# A helical minibinder against a Bacteroidota N-acetyltransferase

The starting design is a 64-residue minibinder with three helices, modelled against an N-acetyltransferase from Bacteroidota. Every structure and effect described here is computed, and none comes from a binding measurement.

Target sequence: MTDQYIFTSARLGFRAWRPTDIVPMAAINADAEVMEFFPDTKTLAETEEFIVRMQQQQGDKGYCYYAVDVLSSGLFIGFIGLCYQTYDAPFTPCTDIGWRLHKQVWGMGYATEGAERCLEYGLNDLRLKEIYAIAPKINTRSVQVMNKIGMQKVGEFQHPLLVGDDRLRDCVVYKT

Starting binder: MARRRRRDDRDDPDYRERYEQLRELYNDFIKMLAKMNLSGYDDEDADRFRRAFRDFKRLAADFR

The two are predicted to dock like this:
Amino acid sequence: MTDQYIFTSARLGFRAWRPTDIVPMAAINADAEVMEFFPDTKTLAETEEFIVRMQQQQGDKGYCYYAVDVLSSGLFIGFIGLCYQTYDAPFTPCTDIGWRLHKQVWGMGYATEGAERCLEYGLNDLRLKEIYAIAPKINTRSVQVMNKIGMQKVGEFQHPLLVGDDRLRDCVVYKT
Amino acid sequence: MARRRRRDDRDDPDYRERYEQLRELYNDFIKMLAKMNLSGYDDEDADRFRRAFRDFKRLAADFR
Repeated sequence: MTDQYIFTSARLGFRAWRPTDIVPMAAINADAEVMEFFPDTKTLAETEEFIVRMQQQQGDKGYCYYAVDVLSSGLFIGFIGLCYQTYDAPFTPCTDIGWRLHKQVWGMGYATEGAERCLEYGLNDLRLKEIYAIAPKINTRSVQVMNKIGMQKVGEFQHPLLVGDDRLRDCVVYKT
Repeated sequence: MARRRRRDDRDDPDYRERYEQLRELYNDFIKMLAKMNLSGYDDEDADRFRRAFRDFKRLAADFR
């Protein structure tokens, strides 16, 4: 099988992005509830651009925010993974961990399971020295996941890409 | 709110309608997955679901 997963958790498979992911990811990105803690929802074109960037990141660094399937059904549910970040902040450049899943699968422990597995993969298989997680302070769901997977808060900062958004610009920083 | 799609080759009404149909179908699949996880399902149900989603992926691949 040429579409084997790069790695798996108990219920999830982590893989490279494929053209068949464009429409599902665009559906996720168009949902205002999923995108509550981002400046806006994303268009189909913006989603395609994101997927190209993830494919480039995978080629350049050996990791990306991975496309994620539920293993029992094969159904794509969003992304969980690692991304190299270069924006201007005291802790960058760095590798962060991030996730975005369809709202219908929230509350099933997928983000915690997948994020925990990604930390293990990044630290042990990729030999990354440390991994960061960043979110707006008000994104309490994501902060709860950061705590559950054993990351520790190391600071707060004004996110340079969010300066025009008073609601979102105050971010927390966690790391391994 | 919400940014519109780019105005290039994707402003064709036929293209937009096909995209919207595929998006709605995907949302229906994910709703079904959520219900099956809550109520449980056997291997036959899982296989049926996998086949249906494989068919969706073929349609999505032809969309381009």

Binder helix 2 runs from a helical patch of the target (Val23, Pro24, Ala26, Ala27) to loops bearing Leu75, His102 and Gln104. Helix 3 lies alongside it, reaching target Pro24 and the loop from Ser72 to Leu75. Helix 1 adds a salt bridge between binder Arg10 and target Glu48. Each variant is built on, and compared with, the best design so far, called the baseline.

## Helix 1 and the middle of helix 2

The binder with R3K+R4N is predicted to be a comparable hit to the baseline. Both positions lie early in helix 1, and neither holds a steady target contact before or after substitution. The baseline is unchanged.

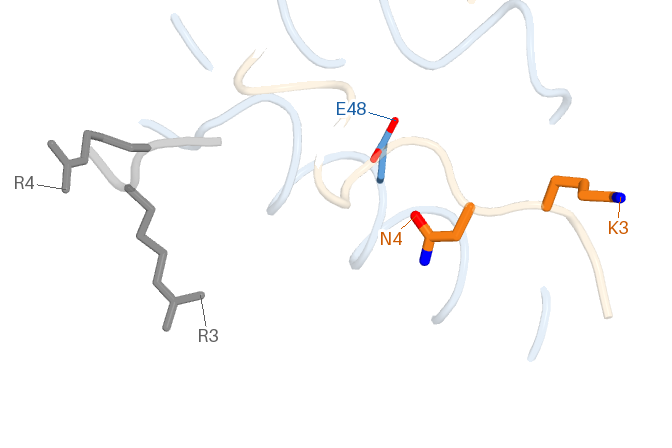
R3K+R4N near target Glu48, with the old binder laid onto the new pose, old side chains in gray, new ones in orange and target residues in blue. Throughout, dashed lines are the polar contacts of just the one model drawn; the discussion ignores those that don't recur across predictions.

For the R6N+I30N variant, the predicted strength of binding persists, and the baseline stays. Binder position 6 makes no steady contact. In helix 2, Ile30 lies against target Leu75, His102, Gln104 and Val105, and Asn30 keeps all but Val105. Elsewhere, binder Tyr26 gains target Ile28 while binder Tyr15 loses Leu44. The partly polar surroundings of position 30 may be what accommodates an amide.

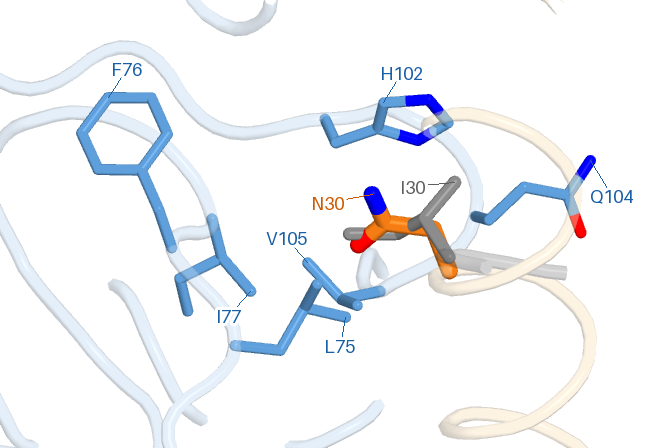
I30N among target Leu75, His102, Gln104 and Val105.

The R5T+Y26I variant is expected to leave the binder far less able to bind the target, and is dropped. Binder Arg5 has no steady contact, but Tyr26 in helix 2 rests on target Pro24, Ala27 and His102 and hydrogen-bonds to the Phe76 backbone. Isoleucine has neither the ring nor the hydroxyl, making it the likelier cause, although the variant cannot be placed reliably on the target.

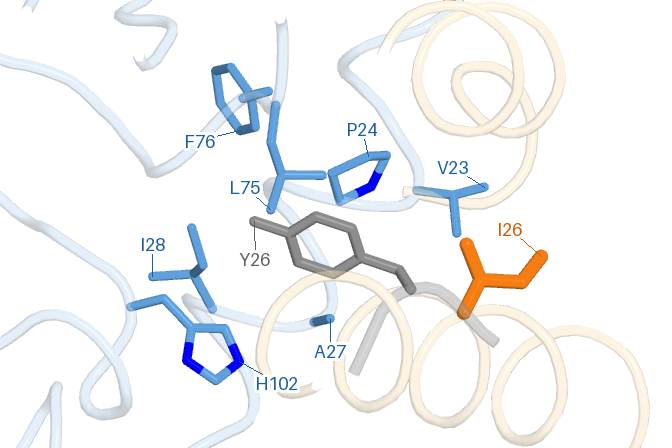
Y26I laid onto the earlier pose, near target Pro24, Ala27, Phe76 and His102.

With A2P+R3N, the binder is a comparable hit in the prediction, so the baseline stands. Neither position engages the target in either form. Proline usually disrupts helices, but probably costs little this close to the N-terminus.

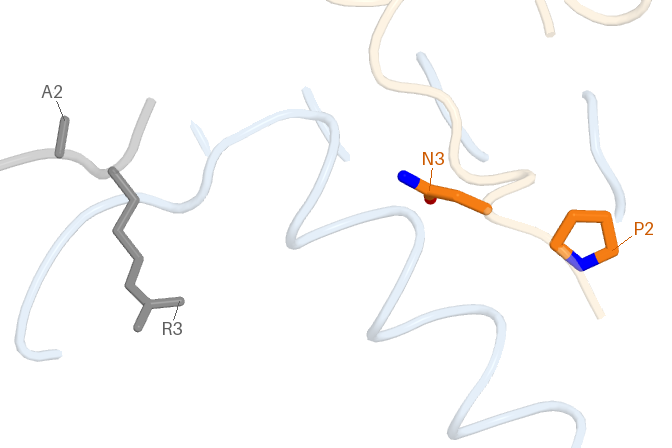
A2P+R3N, with the old binder laid onto the new pose and no target residue close enough to draw.

For the Y26F variant, computed binding strength shrinks sharply, and tyrosine stays. Phenylalanine keeps the ring but lacks the hydroxyl that can bond to the backbone of target Phe76, and no trustworthy pose emerges. In this design, that hydrogen bond may help hold the binder in position.

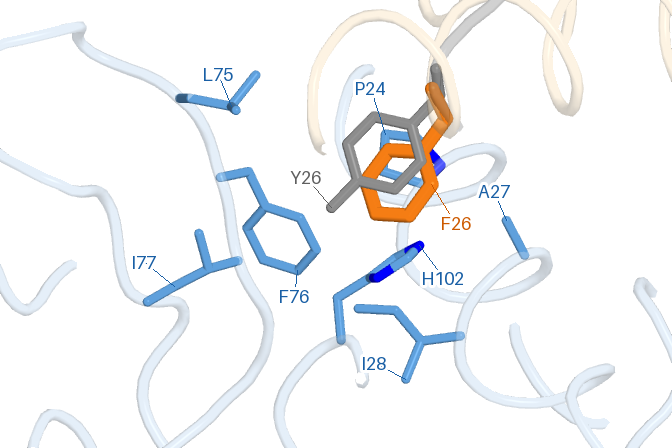
Y26F laid onto the earlier pose, near target Pro24, Ala27, Phe76 and His102.

## Along helix 2

The L33F+L38R variant is predicted to leave the binder far better able to bind, and becomes the baseline. Binder Leu33 touches only target Leu75, whereas Phe33 also reaches Val70, Ser73, Val105 and Tyr110. The larger ring appears to fill a mostly hydrophobic recess that leucine leaves partly empty. Position 38 has no steady contact before or after, so Phe33 is the more plausible source of the gain, though neither substitution is tested alone.

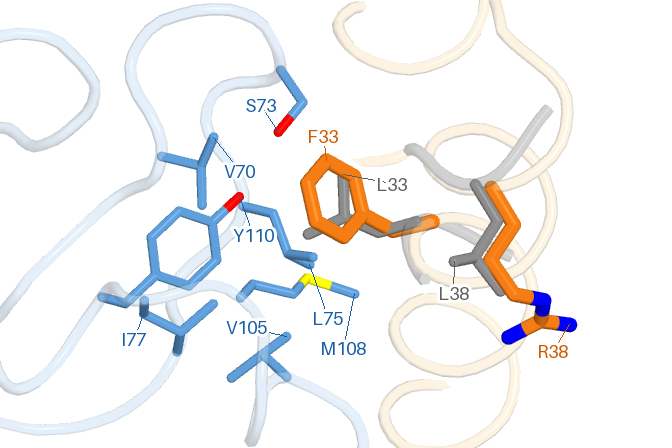
L33F+L38R with target Val70, Ser73, Leu75, Val105 and Tyr110.

The binder with Y26I+A61V is modelled as a far weaker hit and is set aside. Binder Ala61 in helix 3 only grazes target Thr20, while Tyr26 is central to the interface. Isoleucine at 26 again comes with an uncertain pose, which points to the lost tyrosine without clearing Val61.

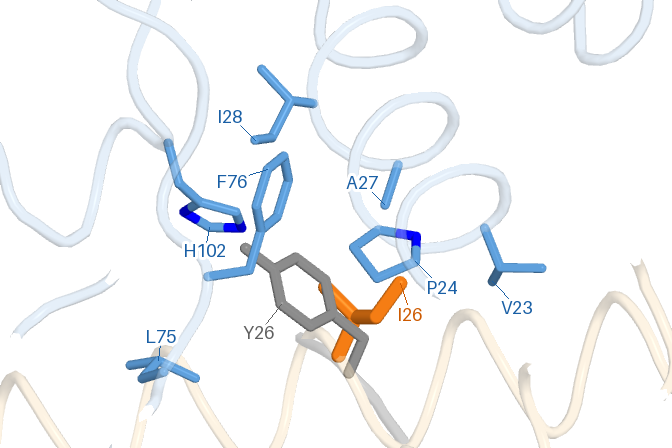
Y26I laid onto the earlier pose, beside target Pro24, Ile28, Phe76 and His102.

For the R23F variant, predicted binding strength falls steeply, and arginine stays. Binder Arg23 lies against target Ala27, and Phe23 keeps that contact and adds Ala30. Farther away, binder Ala34 gains target Gln104 and binder Phe49 loses Leu75. These shifts hardly explain so large a drop, but a rigid ring may sit less easily on this shallow surface than a flexible, charged chain.

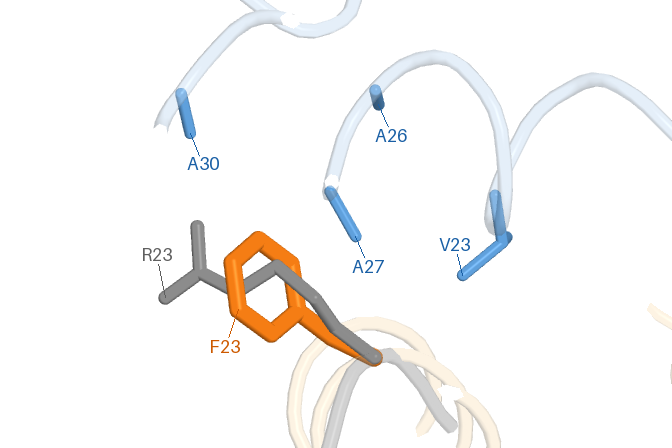
R23F against target Val23, Ala26, Ala27 and Ala30.

## Helix 3 and its neighbours on helix 2

The A60G+A61D variant is expected to leave the binder less able to bind, and is not kept. Both alanines, late in helix 3, brush target Thr20. Gly60 loses that contact and Asp61 remains marginal. Since glycine and aspartate favor helices less than alanine does, the cost may lie in the binder's own stability.

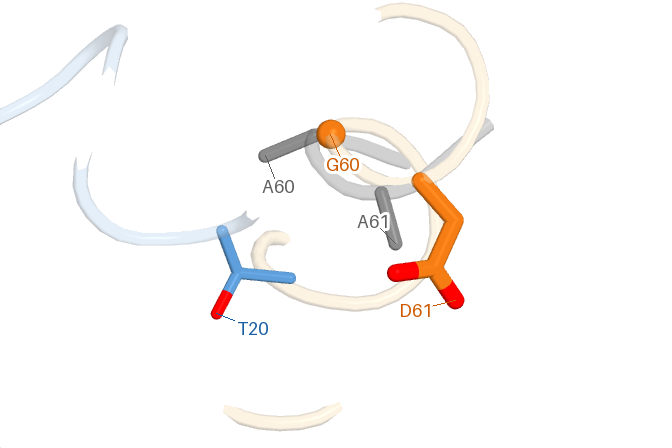
A60G+A61D beside target Thr20.

The binder with Y19L+N37E is a weaker predicted hit, leaving the baseline in place. Binder Tyr19 covers target Val23, Ala26 and Leu44, and the smaller leucine gives up Ala26. At the other end of helix 2, Asn37 rests on target Met108, whereas Glu37 only skims Ser72, Met108 and Tyr110. Looser packing at either site could be responsible.

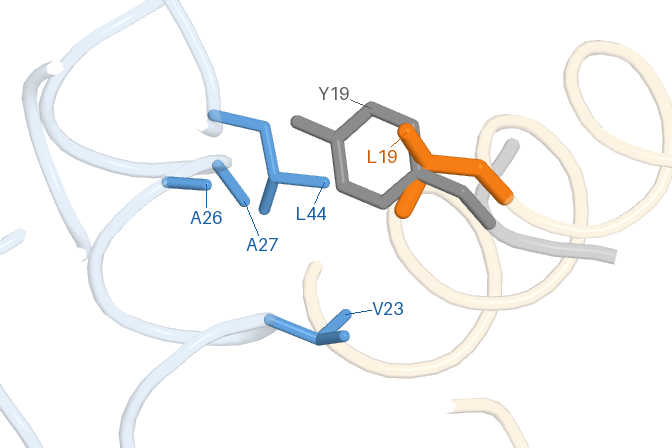
Y19L near target Val23, Ala26, Ala27 and Leu44.

For the F33Y variant, modelled binding strength shrinks, so phenylalanine is retained. Binder Tyr33 still meets target Val70, Ser73, Leu75 and Val105, but hydrogen-bonds to Tyr110 instead of packing against it. That bond may not repay the cost of bringing a hydroxyl into a largely nonpolar recess.

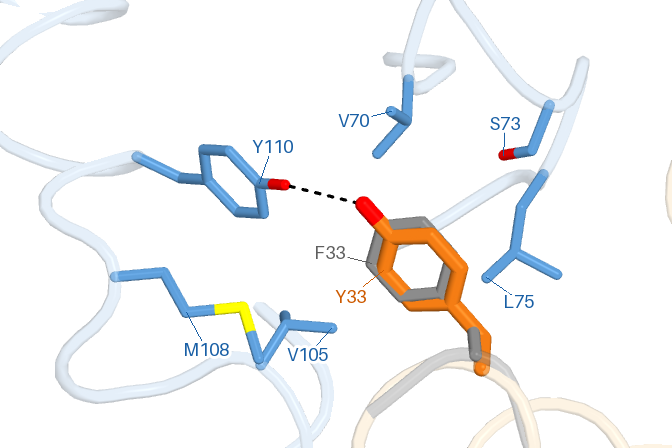
F33Y among target Val70, Ser73, Leu75, Val105 and Tyr110.

The R50M+F56T variant is predicted to leave the binder far less able to bind, and is discarded. In helix 3, Arg50 hydrogen-bonds to the backbone of target Ser72 and lies along Ser73, while Phe56 covers Pro24. Neither replacement holds a steady contact. Binder Phe33, Asn37 and Lys57 also lose target Ser73, Met108 and Thr20, respectively, although Ala34 gains Gln104. Helix 3 seems to loosen at two points, and their separate costs are unknown.

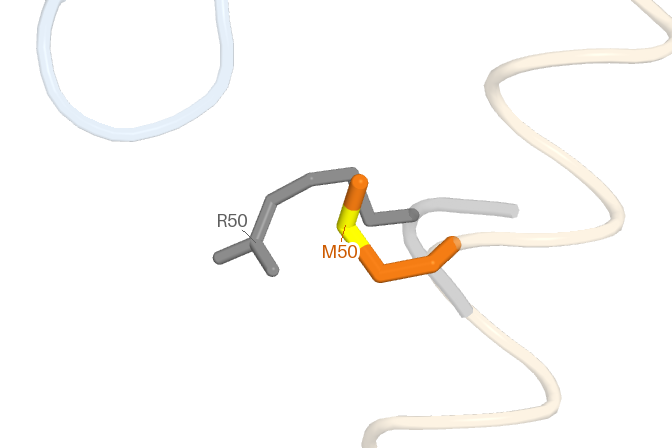
R50M, with the old binder laid onto the new pose and no target residue within drawing range.

## Around the target's Leu75 loop

The binder with I30S+R50Y is computed to be a far weaker hit and is not carried forward. Binder Ser30 keeps target His102 and Gln104 but loses Leu75. Tyr50 still touches Ser73 but lacks arginine's bond to Ser72. Binder Phe49 also leaves Ser73 and Leu75, and Lys57 leaves Thr20. Asparagine keeps Leu75 and is tolerated at 30 in the earlier design, so serine's small size is a likelier problem than its polarity, but Tyr50 could equally be the cause.

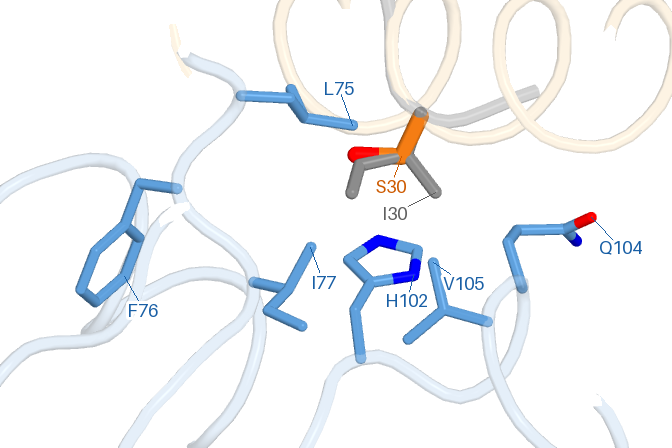
I30S near target Leu75, His102, Gln104 and Val105.

For the I30V variant, predicted binding strength grows, and it becomes the baseline. Binder Val30 meets the same target residues as Ile30 in the preceding baseline: Leu75, His102 and Gln104. Elsewhere, binder Arg23 gains target Ala30, while Leu22 loses Val23 and Asn37 loses Met108. The contacts do not explain the gain, though shedding one carbon may let helix 2 settle more comfortably.

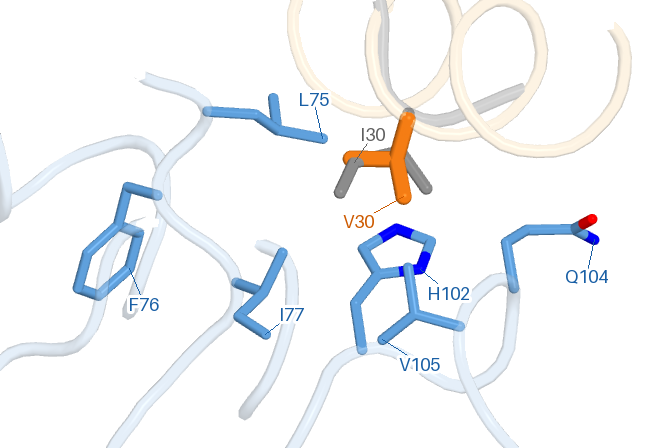
I30V among target Leu75, His102, Gln104 and Val105.

The Y26F variant, now built on this baseline, is expected to leave the binder about as able to bind, and tyrosine stays. The backbone hydrogen bond disappears, but the ring still fits against target Pro24, Ala27, Ile28, Phe76 and His102. Binder Asn37 gains Met108 and Phe53 gains Phe76, while Arg23 loses Ala30. The same substitution is very costly in the starting design, so the intervening changes may steady the pose enough to make the hydroxyl dispensable.

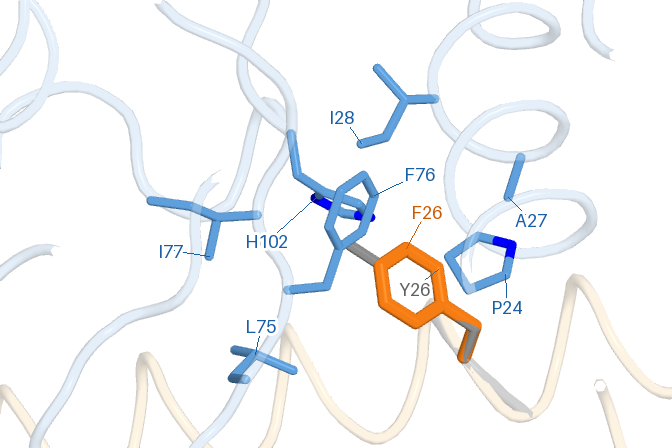
Y26F with target Pro24, Ala27, Ile28, Phe76 and His102.

The binder with F49Y+F63Q is a far weaker hit in the prediction and is dropped. In helix 3, Phe49 rests on target Ser73 and Leu75, and Phe63 lightly touches Val23. Neither replacement keeps a steady contact. Binder Arg23 also loses target Ala30, while Ala34 gains Gln104. Both substitutions add polarity, which may disturb packing against the target or within the binder, and their effects cannot be separated.

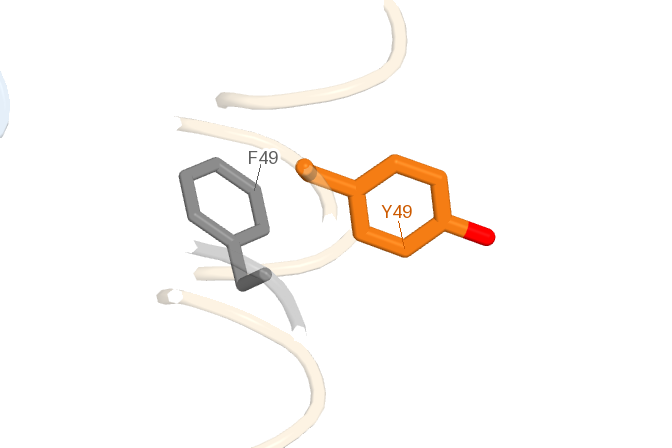
F49Y, with the old binder laid onto the new pose and no target residue near enough to show.

## The interface as a whole

The best design carries I30V+L33F+L38R. It is predicted to bind far better than the starting design, and its interface is modelled with confidence.

Final binder: MARRRRRDDRDDPDYRERYEQLRELYNDFVKMFAKMNRSGYDDEDADRFRRAFRDFKRLAADFR

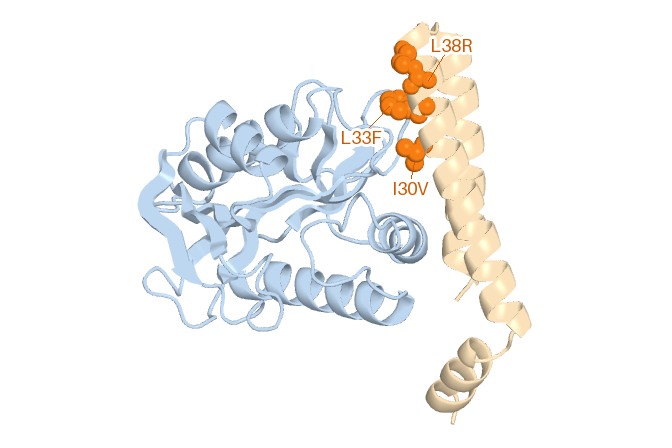
The final complex, with the target in pale blue, the binder in pale orange and side chains that differ from the start as orange spheres.

The predictions favor a binder that surrounds target Leu75 with nonpolar side chains. Phenylalanine suits binder position 33, in the recess lined by target Val70, Leu75, Val105 and Tyr110, and valine suits position 30, with Phe49 and Phe53 closing in from helix 3. Position 26 appears to need an aromatic ring between target Pro24 and His102. Tyrosine is the safer choice there, since its bond to the Phe76 backbone seems to matter in a less settled interface.

Around this core, the predictions favor keeping binder Arg23 over target Ala27. On the less direct evidence of paired substitutions, they also favor Tyr19 on Val23 and Leu44, Arg50 at the Ser72 backbone and Phe56 on Pro24. They disfavor phenylalanine at 23, tyrosine at 33, and the tested pairs that strip helix 3 of its contacts or its alanines. The start of helix 1 tolerates change but shows no predicted gain.